# Mutating a minibinder against a Selenomonas excisionase-family protein

Our target is an excisionase-family DNA binding domain-containing protein from Selenomonas, or possibly one domain of it.

Here is the target sequence: MLYEQKILLTVKEFAKVSGLGETCIRNLVRVDGFPVLKNGRKYMIHRQAADKWLEEQAKGTGGHRAAV

And here is the starting binder: SALAKAPHILLILSRVRVTRNGRRRGPVFIPNAGAFESKRAARRELRRLRRSRRFRRRIRRKVRRKGYRVKSIPIMGYFLSKKMAARIRAKAAQ

Predicted complex (target, then binder):
Amino acid sequence: MLYEQKILLTVKEFAKVSGLGETCIRNLVRVDGFPVLKNGRKYMIHRQAADKWLEEQAKGTGGHRAAV
Amino acid sequence: SALAKAPHILLILSRVRVTRNGRRRGPVFIPNAGAFESKRAARRELRRLRRSRRFRRRIRRKVRRKGYRVKSIPIMGYFLSKKMAARIRAKAAQ
């Protein structure tokens, strides 16, 4: 499945590419600033924006650790 | 960038149970994330955050600024897939 070519992903599709569970993603779309479009009852996730959003969260939290 | 050296990305969601005007609302989700050299290091940090009064106080403050009273702060951790973590690392190295 070539999800990297799609701009908008369903919750199920984003789960496959991210490795996050669908329940996690349904919680994540409720976070302010997560790049999601709500079309009726459906959530469509902007793949490239979600990748960037996750990158910024990882940088901003400062959770880097050297291997032990 | 620092992400290039830390292949494991842990998404942290604080699932804050709240009330407003005496009524149960939410929950309110507050995100954090980190990049780690190993899953062991990521799990250690998650355990530390779960016990951290400073971290929980920070989450409580963010939620209170939204007009809520905080009941509890369960903290959830989720690893990104290797494929997605690698894609994010590749973009950060550009």
């Amino acid at each position: 499945m070539l999800y990297e070519q799609k701009i908008l992903l369903t919750v199920k599709e984003f789960a496959k590419v991210s490795g996050l569970g669908e329940t996690c993603i349904r919680n994540l779309v409720r976070v302010d600033g997560f790049p999601v479009l709500k079309n009726g009852r459906k959530y469509m996730i902007h793949r490239q924006a979600a990748d960037k959003w996750l990158e910024e969260q990882a940088k901003g939290t400062g959770g880097h650790r050297a291997a032990v | 960038s620092a992400l290039a050296k830390a292949p494991h990305i842990l998404l942290i969601l604080s699932r804050v149970r709240v009330t407003r005007n005496g009524r149960r609302r939410g929950p309110v989700f507050i995100p954090n994330a980190g990049a780690f050299e190993s899953k062991r290091a990521a799990r250690r940090e998650l355990r530390r955050l779960r016990r951290s009064r400073r971290f929980r106080r920070r989450i409580r403050r963010k939620v209170r600024r939204k007009g809520y009273r905080v009941k509890s702060i369960p903290i959830m951790g989720y690893f990104l897939s290797k494929k997605m973590a690698a894609r994010i690392r590749a973009k950060a190295a550009q």

Every structure and change in binding we discuss is computed, not measured in the lab.

## Trial 1: P to R at position 74

We begin with P to R at binder position 74, and the modelled interface improves. Neither side chain keeps steady contact with the target from this spot on strand 4, so the contacts don't explain the gain. The mutation joins the parent sequence, our best design so far.

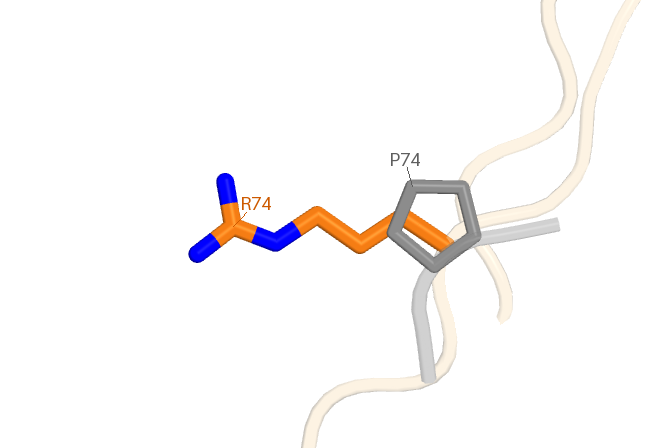
P to R at position 74, old side chain gray and new orange, with no target residue near enough to appear in blue. Each close-up shows one of several predicted models, with close polar atoms joined by dashes; some don't hold up in repeat predictions, and the text doesn't count them.

## Trial 2: F to Y at position 29, N to L at position 32

Together, these strand 3 mutations are expected to reduce affinity sharply. Y29 keeps the packing on target N27 and R30, reaches V31 and hydrogen-bonds to N27. Position 32, previously without a steady partner, now meets target H64, while binder L11 loses target L20. We can't yet apportion the blame.

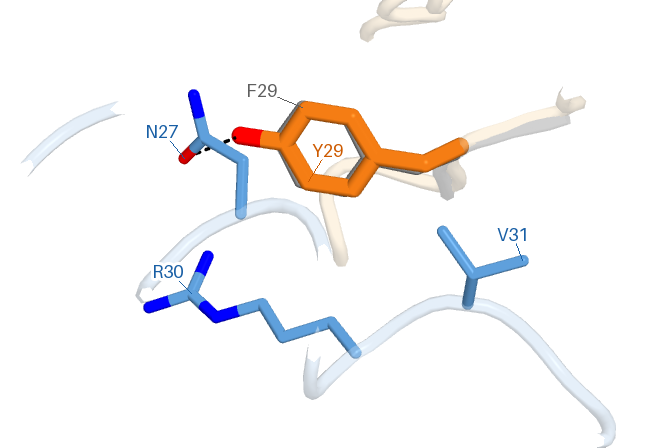
F to Y at position 29, beside target N27, R30 and V31.

## Trial 3: T to V at position 19, A to V at position 33

With these two valines, the modelled interface improves, and both are carried forward. Position 19, on strand 1, has no steady target contact either way. On strand 3, V33 rests on target Q57 and A58 as alanine did, perhaps more snugly. Binder K91 also gains a salt bridge to target D51. Neither mutation can take sole credit.

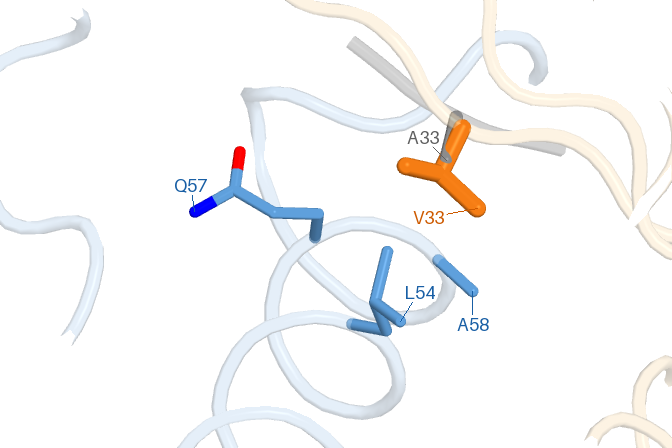
A to V at position 33, near target L54, Q57 and A58.

## Trial 4: L to F at position 13

Here the modelled interface deteriorates badly. L13, on strand 1, only grazes target C24, N27, L28 and V31, yet with phenylalanine the binder cannot be placed reliably. There may be too little room for a rigid ring.

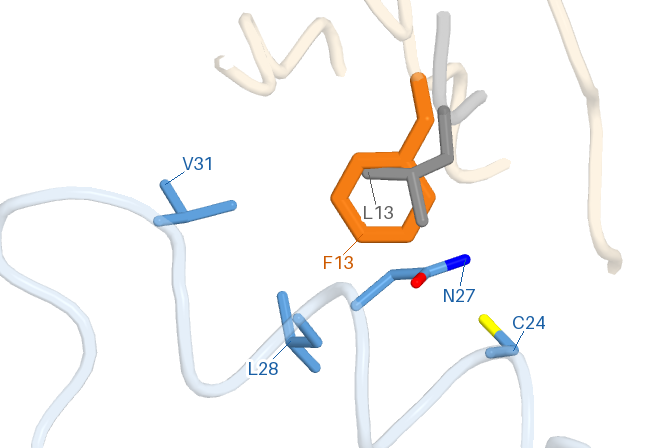
L to F at position 13, with target C24, N27, L28 and V31.

## Trial 5: F to Y at position 29

On its own, this mutation is expected to reduce affinity. The ring still lies against target N27 and R30, and it gains a hydrogen bond to N27. That bond may not repay the cost of pulling a polar group out of water.

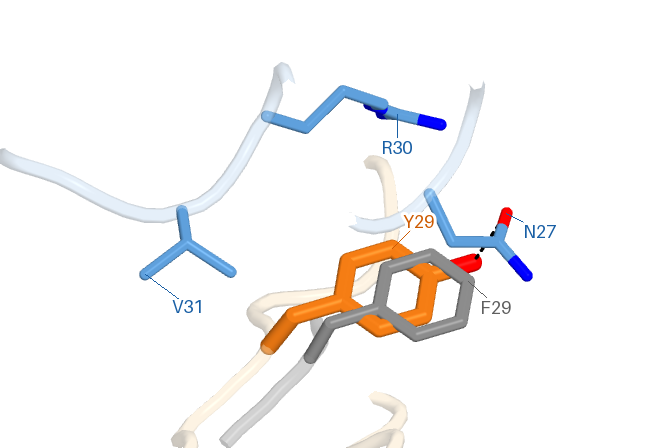
F to Y at position 29, facing target N27, R30 and V31.

## Trial 6: Y to F at position 78, L to I at position 80

This pair leaves predicted affinity about the same, so the parent sequence stays. Position 78, on strand 4, still covers target L20 and C24, and loop position 80 still meets target L20 and L54. This greasy patch seems to tolerate similar hydrophobic shapes.

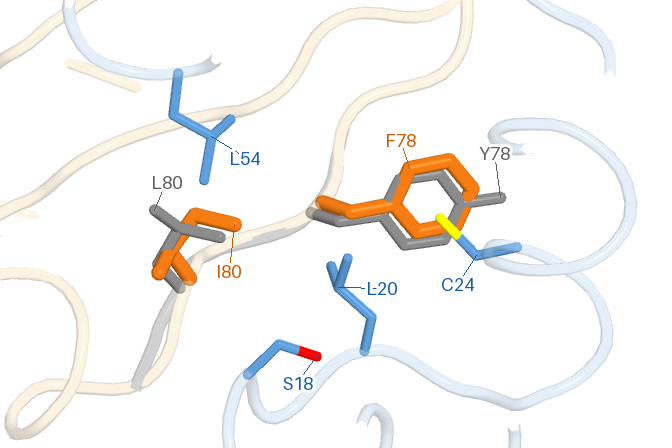
Y to F at position 78 and L to I at position 80, with target S18, L20, C24 and L54.

## Trial 7: F to Q at position 29

Glutamine is expected to reduce affinity greatly. We remove the ring that sits on target N27 and R30, and no dependable bound arrangement emerges. A flexible, polar chain is probably a poor substitute for that flat, nonpolar surface.

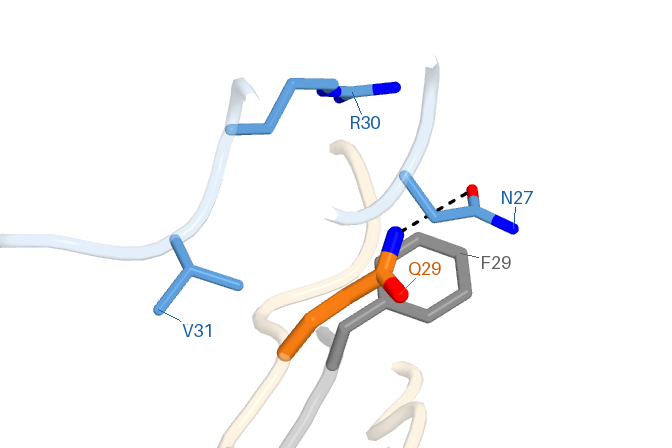
F to Q at position 29, beside target N27, R30 and V31.

## Trial 8: L to W at position 3

The modelled interface holds about level with tryptophan, which is not kept. In this loop, leucine touches target A58 and K59, whereas tryptophan keeps only A58. The extra bulk finds no new partner.

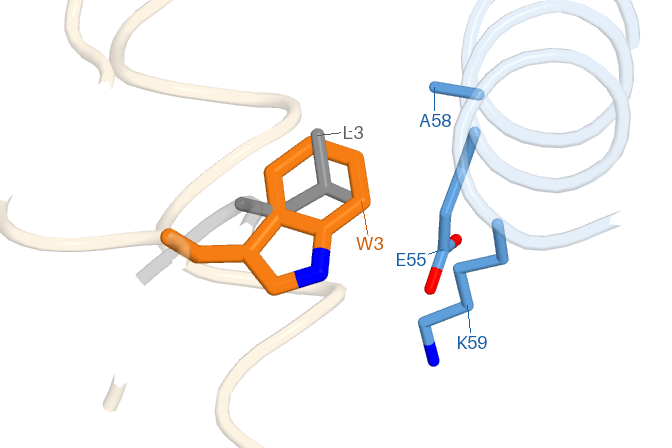
L to W at position 3, near target E55, A58 and K59.

## Trial 9: V to A at position 63, K to A at position 91

These alanines make no real difference to predicted affinity. Position 63, on helix 2, has no steady target contact before or after. On helix 3, position 91 gives up its salt bridge to target D51 and merely brushes E55, so that bridge appears dispensable.

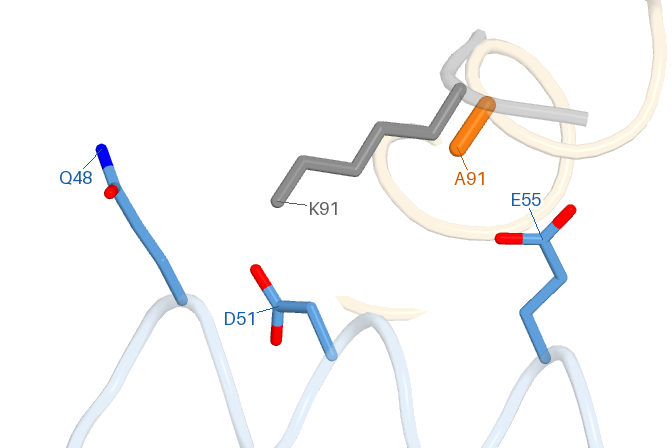
K to A at position 91, with target Q48, D51 and E55.

## Trial 10: N to H at position 32, A to E at position 92

With this pair, the modelled interface deteriorates. In the current parent sequence, N32 hydrogen-bonds to the backbone of target G62, whereas histidine only leans on that residue. Position 92, on helix 3, shifts from target E55 to K59, and binder P27 loses its backbone hydrogen bond to target R30. Either mutation could be responsible.

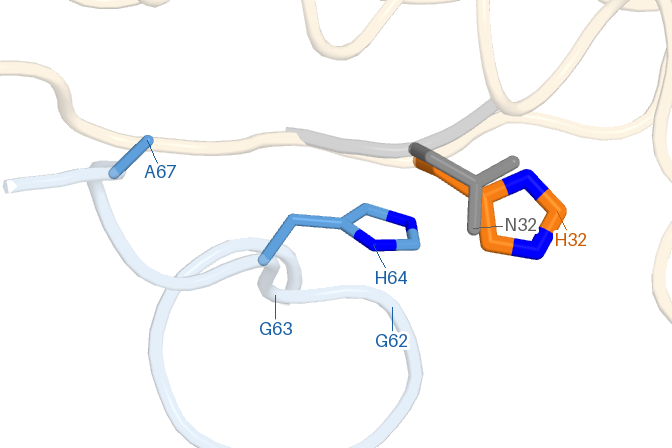
N to H at position 32, near target G62, G63, H64 and A67.

## Trial 11: M to F at position 84

Phenylalanine on helix 3 is expected to reduce affinity. Methionine contacts target F14 and S18, and the ring extends that to V17, D51 and L54. But binder I88 loses target E55, and binder K91 loses its bridge to D51. Perhaps the ring crowds that acidic residue without offering it a polar partner.

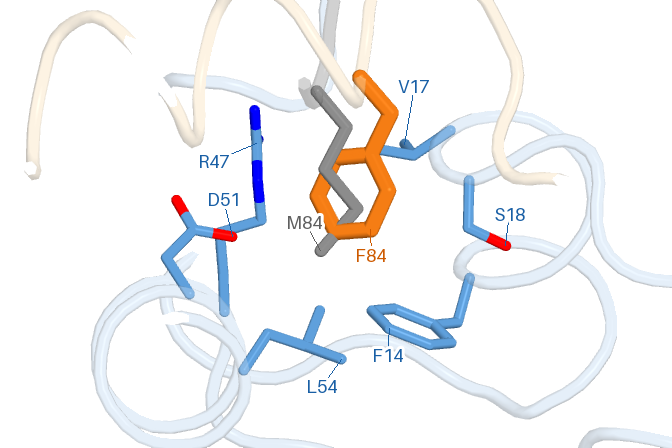
M to F at position 84, among target F14, V17, S18, D51 and L54.

## Trial 12: F to A at position 55

Predicted affinity is essentially unchanged by this mutation. F55, on helix 2, has no lasting target contact, and alanine just skims target V68, so there is little interface to lose.

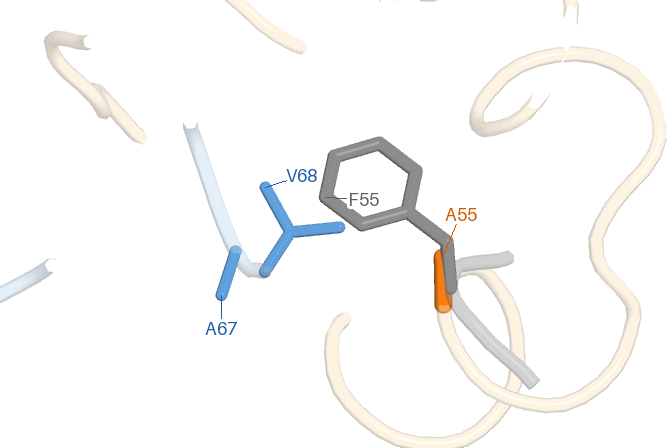
F to A at position 55, near target A67 and V68.

## Trial 13: P to W at position 27, F to H at position 29

The modelled interface deteriorates severely with these mutations. Loop position 27 loses its backbone hydrogen bond to target R30 and finds no steady replacement. H29 touches target N27, R30 and V31 and hydrogen-bonds to N27. Polarity at position 29 may again be costly, though we can't separate it from the tryptophan's effect.

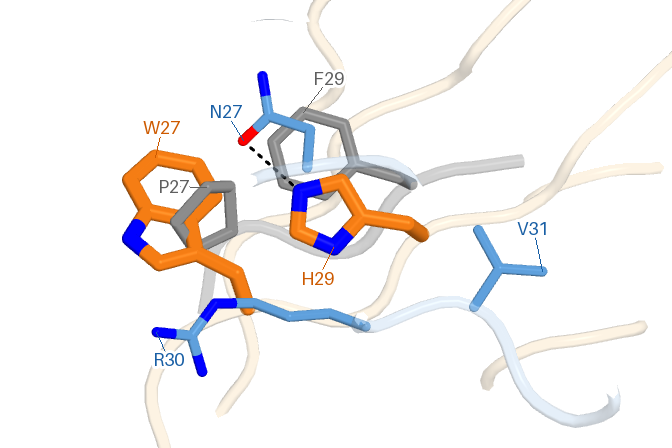
P to W at position 27 and F to H at position 29, with target N27, R30 and V31.

## Trial 14: N to L at position 32

By itself, this leucine is expected to reduce affinity steeply. It trades the hydrogen bond to the target's G62 backbone for packing on T61, and binder P27 loses its bond to target R30. Leucine's side chain cannot hydrogen-bond, and histidine also missed G62, which suggests that asparagine's small amide suits this target loop.

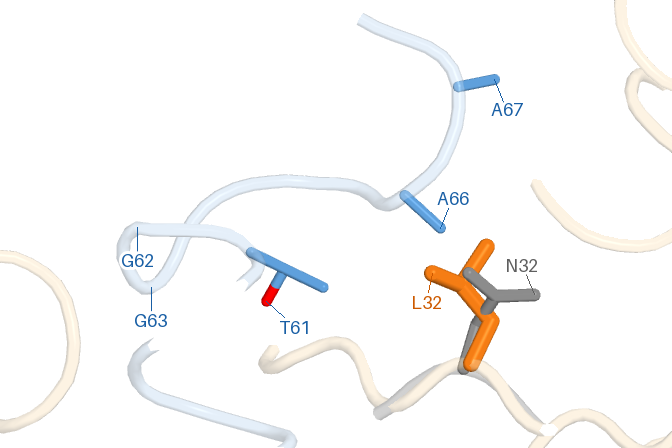
N to L at position 32, beside target T61, G62 and G63.

## Trial 15: F to E at position 79

With glutamate on strand 4, the modelled interface deteriorates. Both side chains make only glancing contact with target S18, G19 and L20, so the contacts offer no clear explanation.

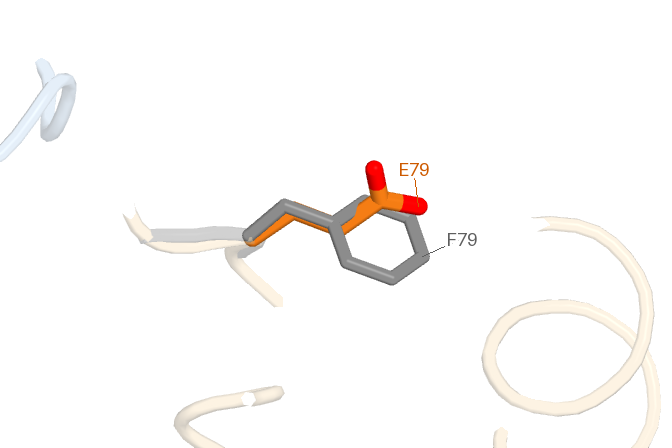
F to E at position 79, with no target residue close enough to draw.

## Trial 16: R to E at position 54

Reversing this charge on helix 2 leaves the modelled interface about as good as before. Arginine grazes target V68 and glutamate has no steady partner, as we might expect at the fringe of the site.

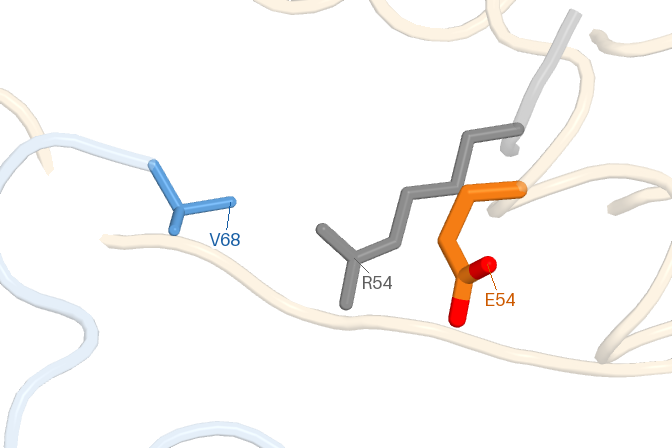
R to E at position 54, near target V68.

## Trial 17: M to Y at position 84

Tyrosine is expected to enhance affinity, and it enters the parent sequence. Like phenylalanine, it keeps target F14 and S18 and adds V17, D51 and L54, but it also hydrogen-bonds to D51. The two rings differ only by a hydroxyl, so giving that carboxylate a partner is the likely advantage, even though binder S81 loses its bond to the target's V17 backbone.

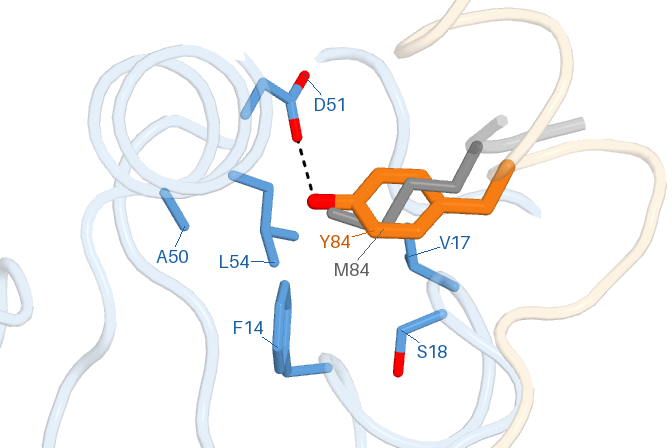
M to Y at position 84, among target F14, V17, S18, D51 and L54.

## Trial 18: K to L at position 91

The modelled interface improves with leucine, and we carry it forward. With binder Y84 in place, K91 only brushes target E55, while leucine settles against both D51 and E55. It probably covers the nonpolar stems of these acidic side chains, which the shorter alanine hardly reached.

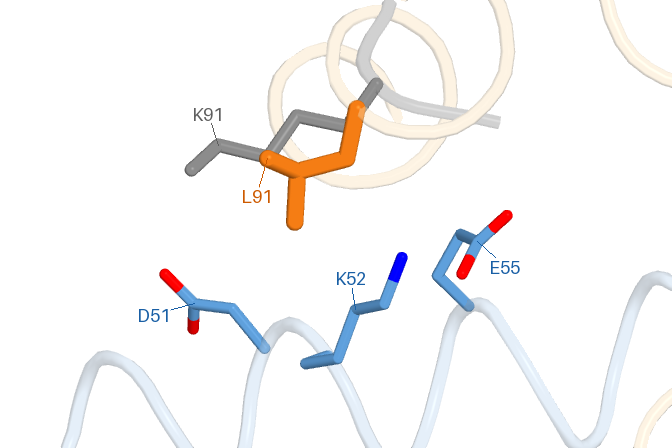
K to L at position 91, facing target D51, K52 and E55.

## Trial 19: L to Q at position 49, I to Y at position 88

This pair is expected to reduce affinity by a wide margin. On helix 1, position 49 loses its packing on target H64. On helix 3, Y88 keeps target L54 and E55, exchanges D51 for A58 and hydrogen-bonds to the L54 backbone. Binder N32 also loses its bond to target G62, and binder A92 loses target E55. Neither mutation is tested alone.

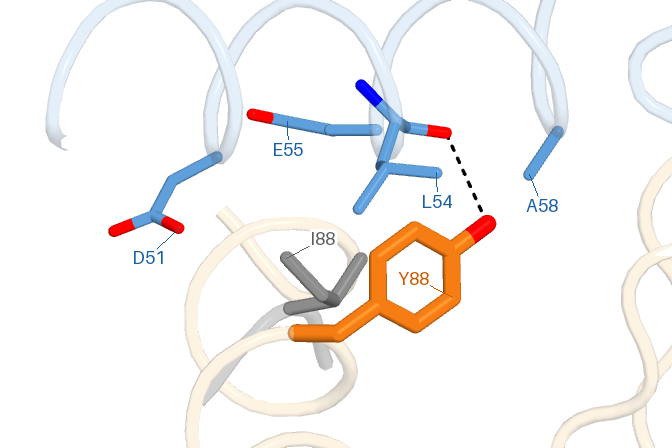
I to Y at position 88, with target D51, L54, E55 and A58.

## The resulting design

The best design comes from trial 18, and its modelled interface is confident and much improved over the start. It carries T to V at position 19, A to V at position 33, P to R at position 74, M to Y at position 84 and K to L at position 91.

Here is its sequence: SALAKAPHILLILSRVRVVRNGRRRGPVFIPNVGAFESKRAARRELRRLRRSRRFRRRIRRKVRRKGYRVKSIRIMGYFLSKKYAARIRALAAQ

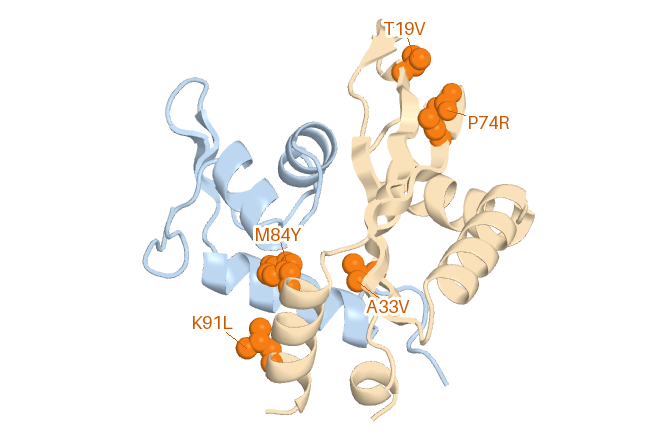
The final complex, target pale blue and binder pale orange, with mutated side chains as orange spheres.

## What this target wants from a binder

So what do the predictions favor? They favor hydrophobic packing with well-placed hydrogen bonds. On binder helix 3, that means tyrosine at position 84, spanning target F14, V17 and L54 while bonding to D51, with isoleucine at 88 and leucine at 91 against target D51 and E55. On strand 3, it means phenylalanine at 29 on target N27 and R30, and asparagine at 32 for the target's G62 backbone, supported by binder P31 and V33. Binder L11, L13, Y78 and L80 cover the target's L20, C24 and L28 patch, with some freedom for conservative swaps at 78 and 80.

The predictions disfavor polar replacements at binder position 29, leucine at 32, glutamate at 79 and phenylalanine at 13 or 84. And they caution us to judge each hydroxyl by its setting: tyrosine beats phenylalanine at position 84 and loses to it at position 29, although it makes a hydrogen bond in both places.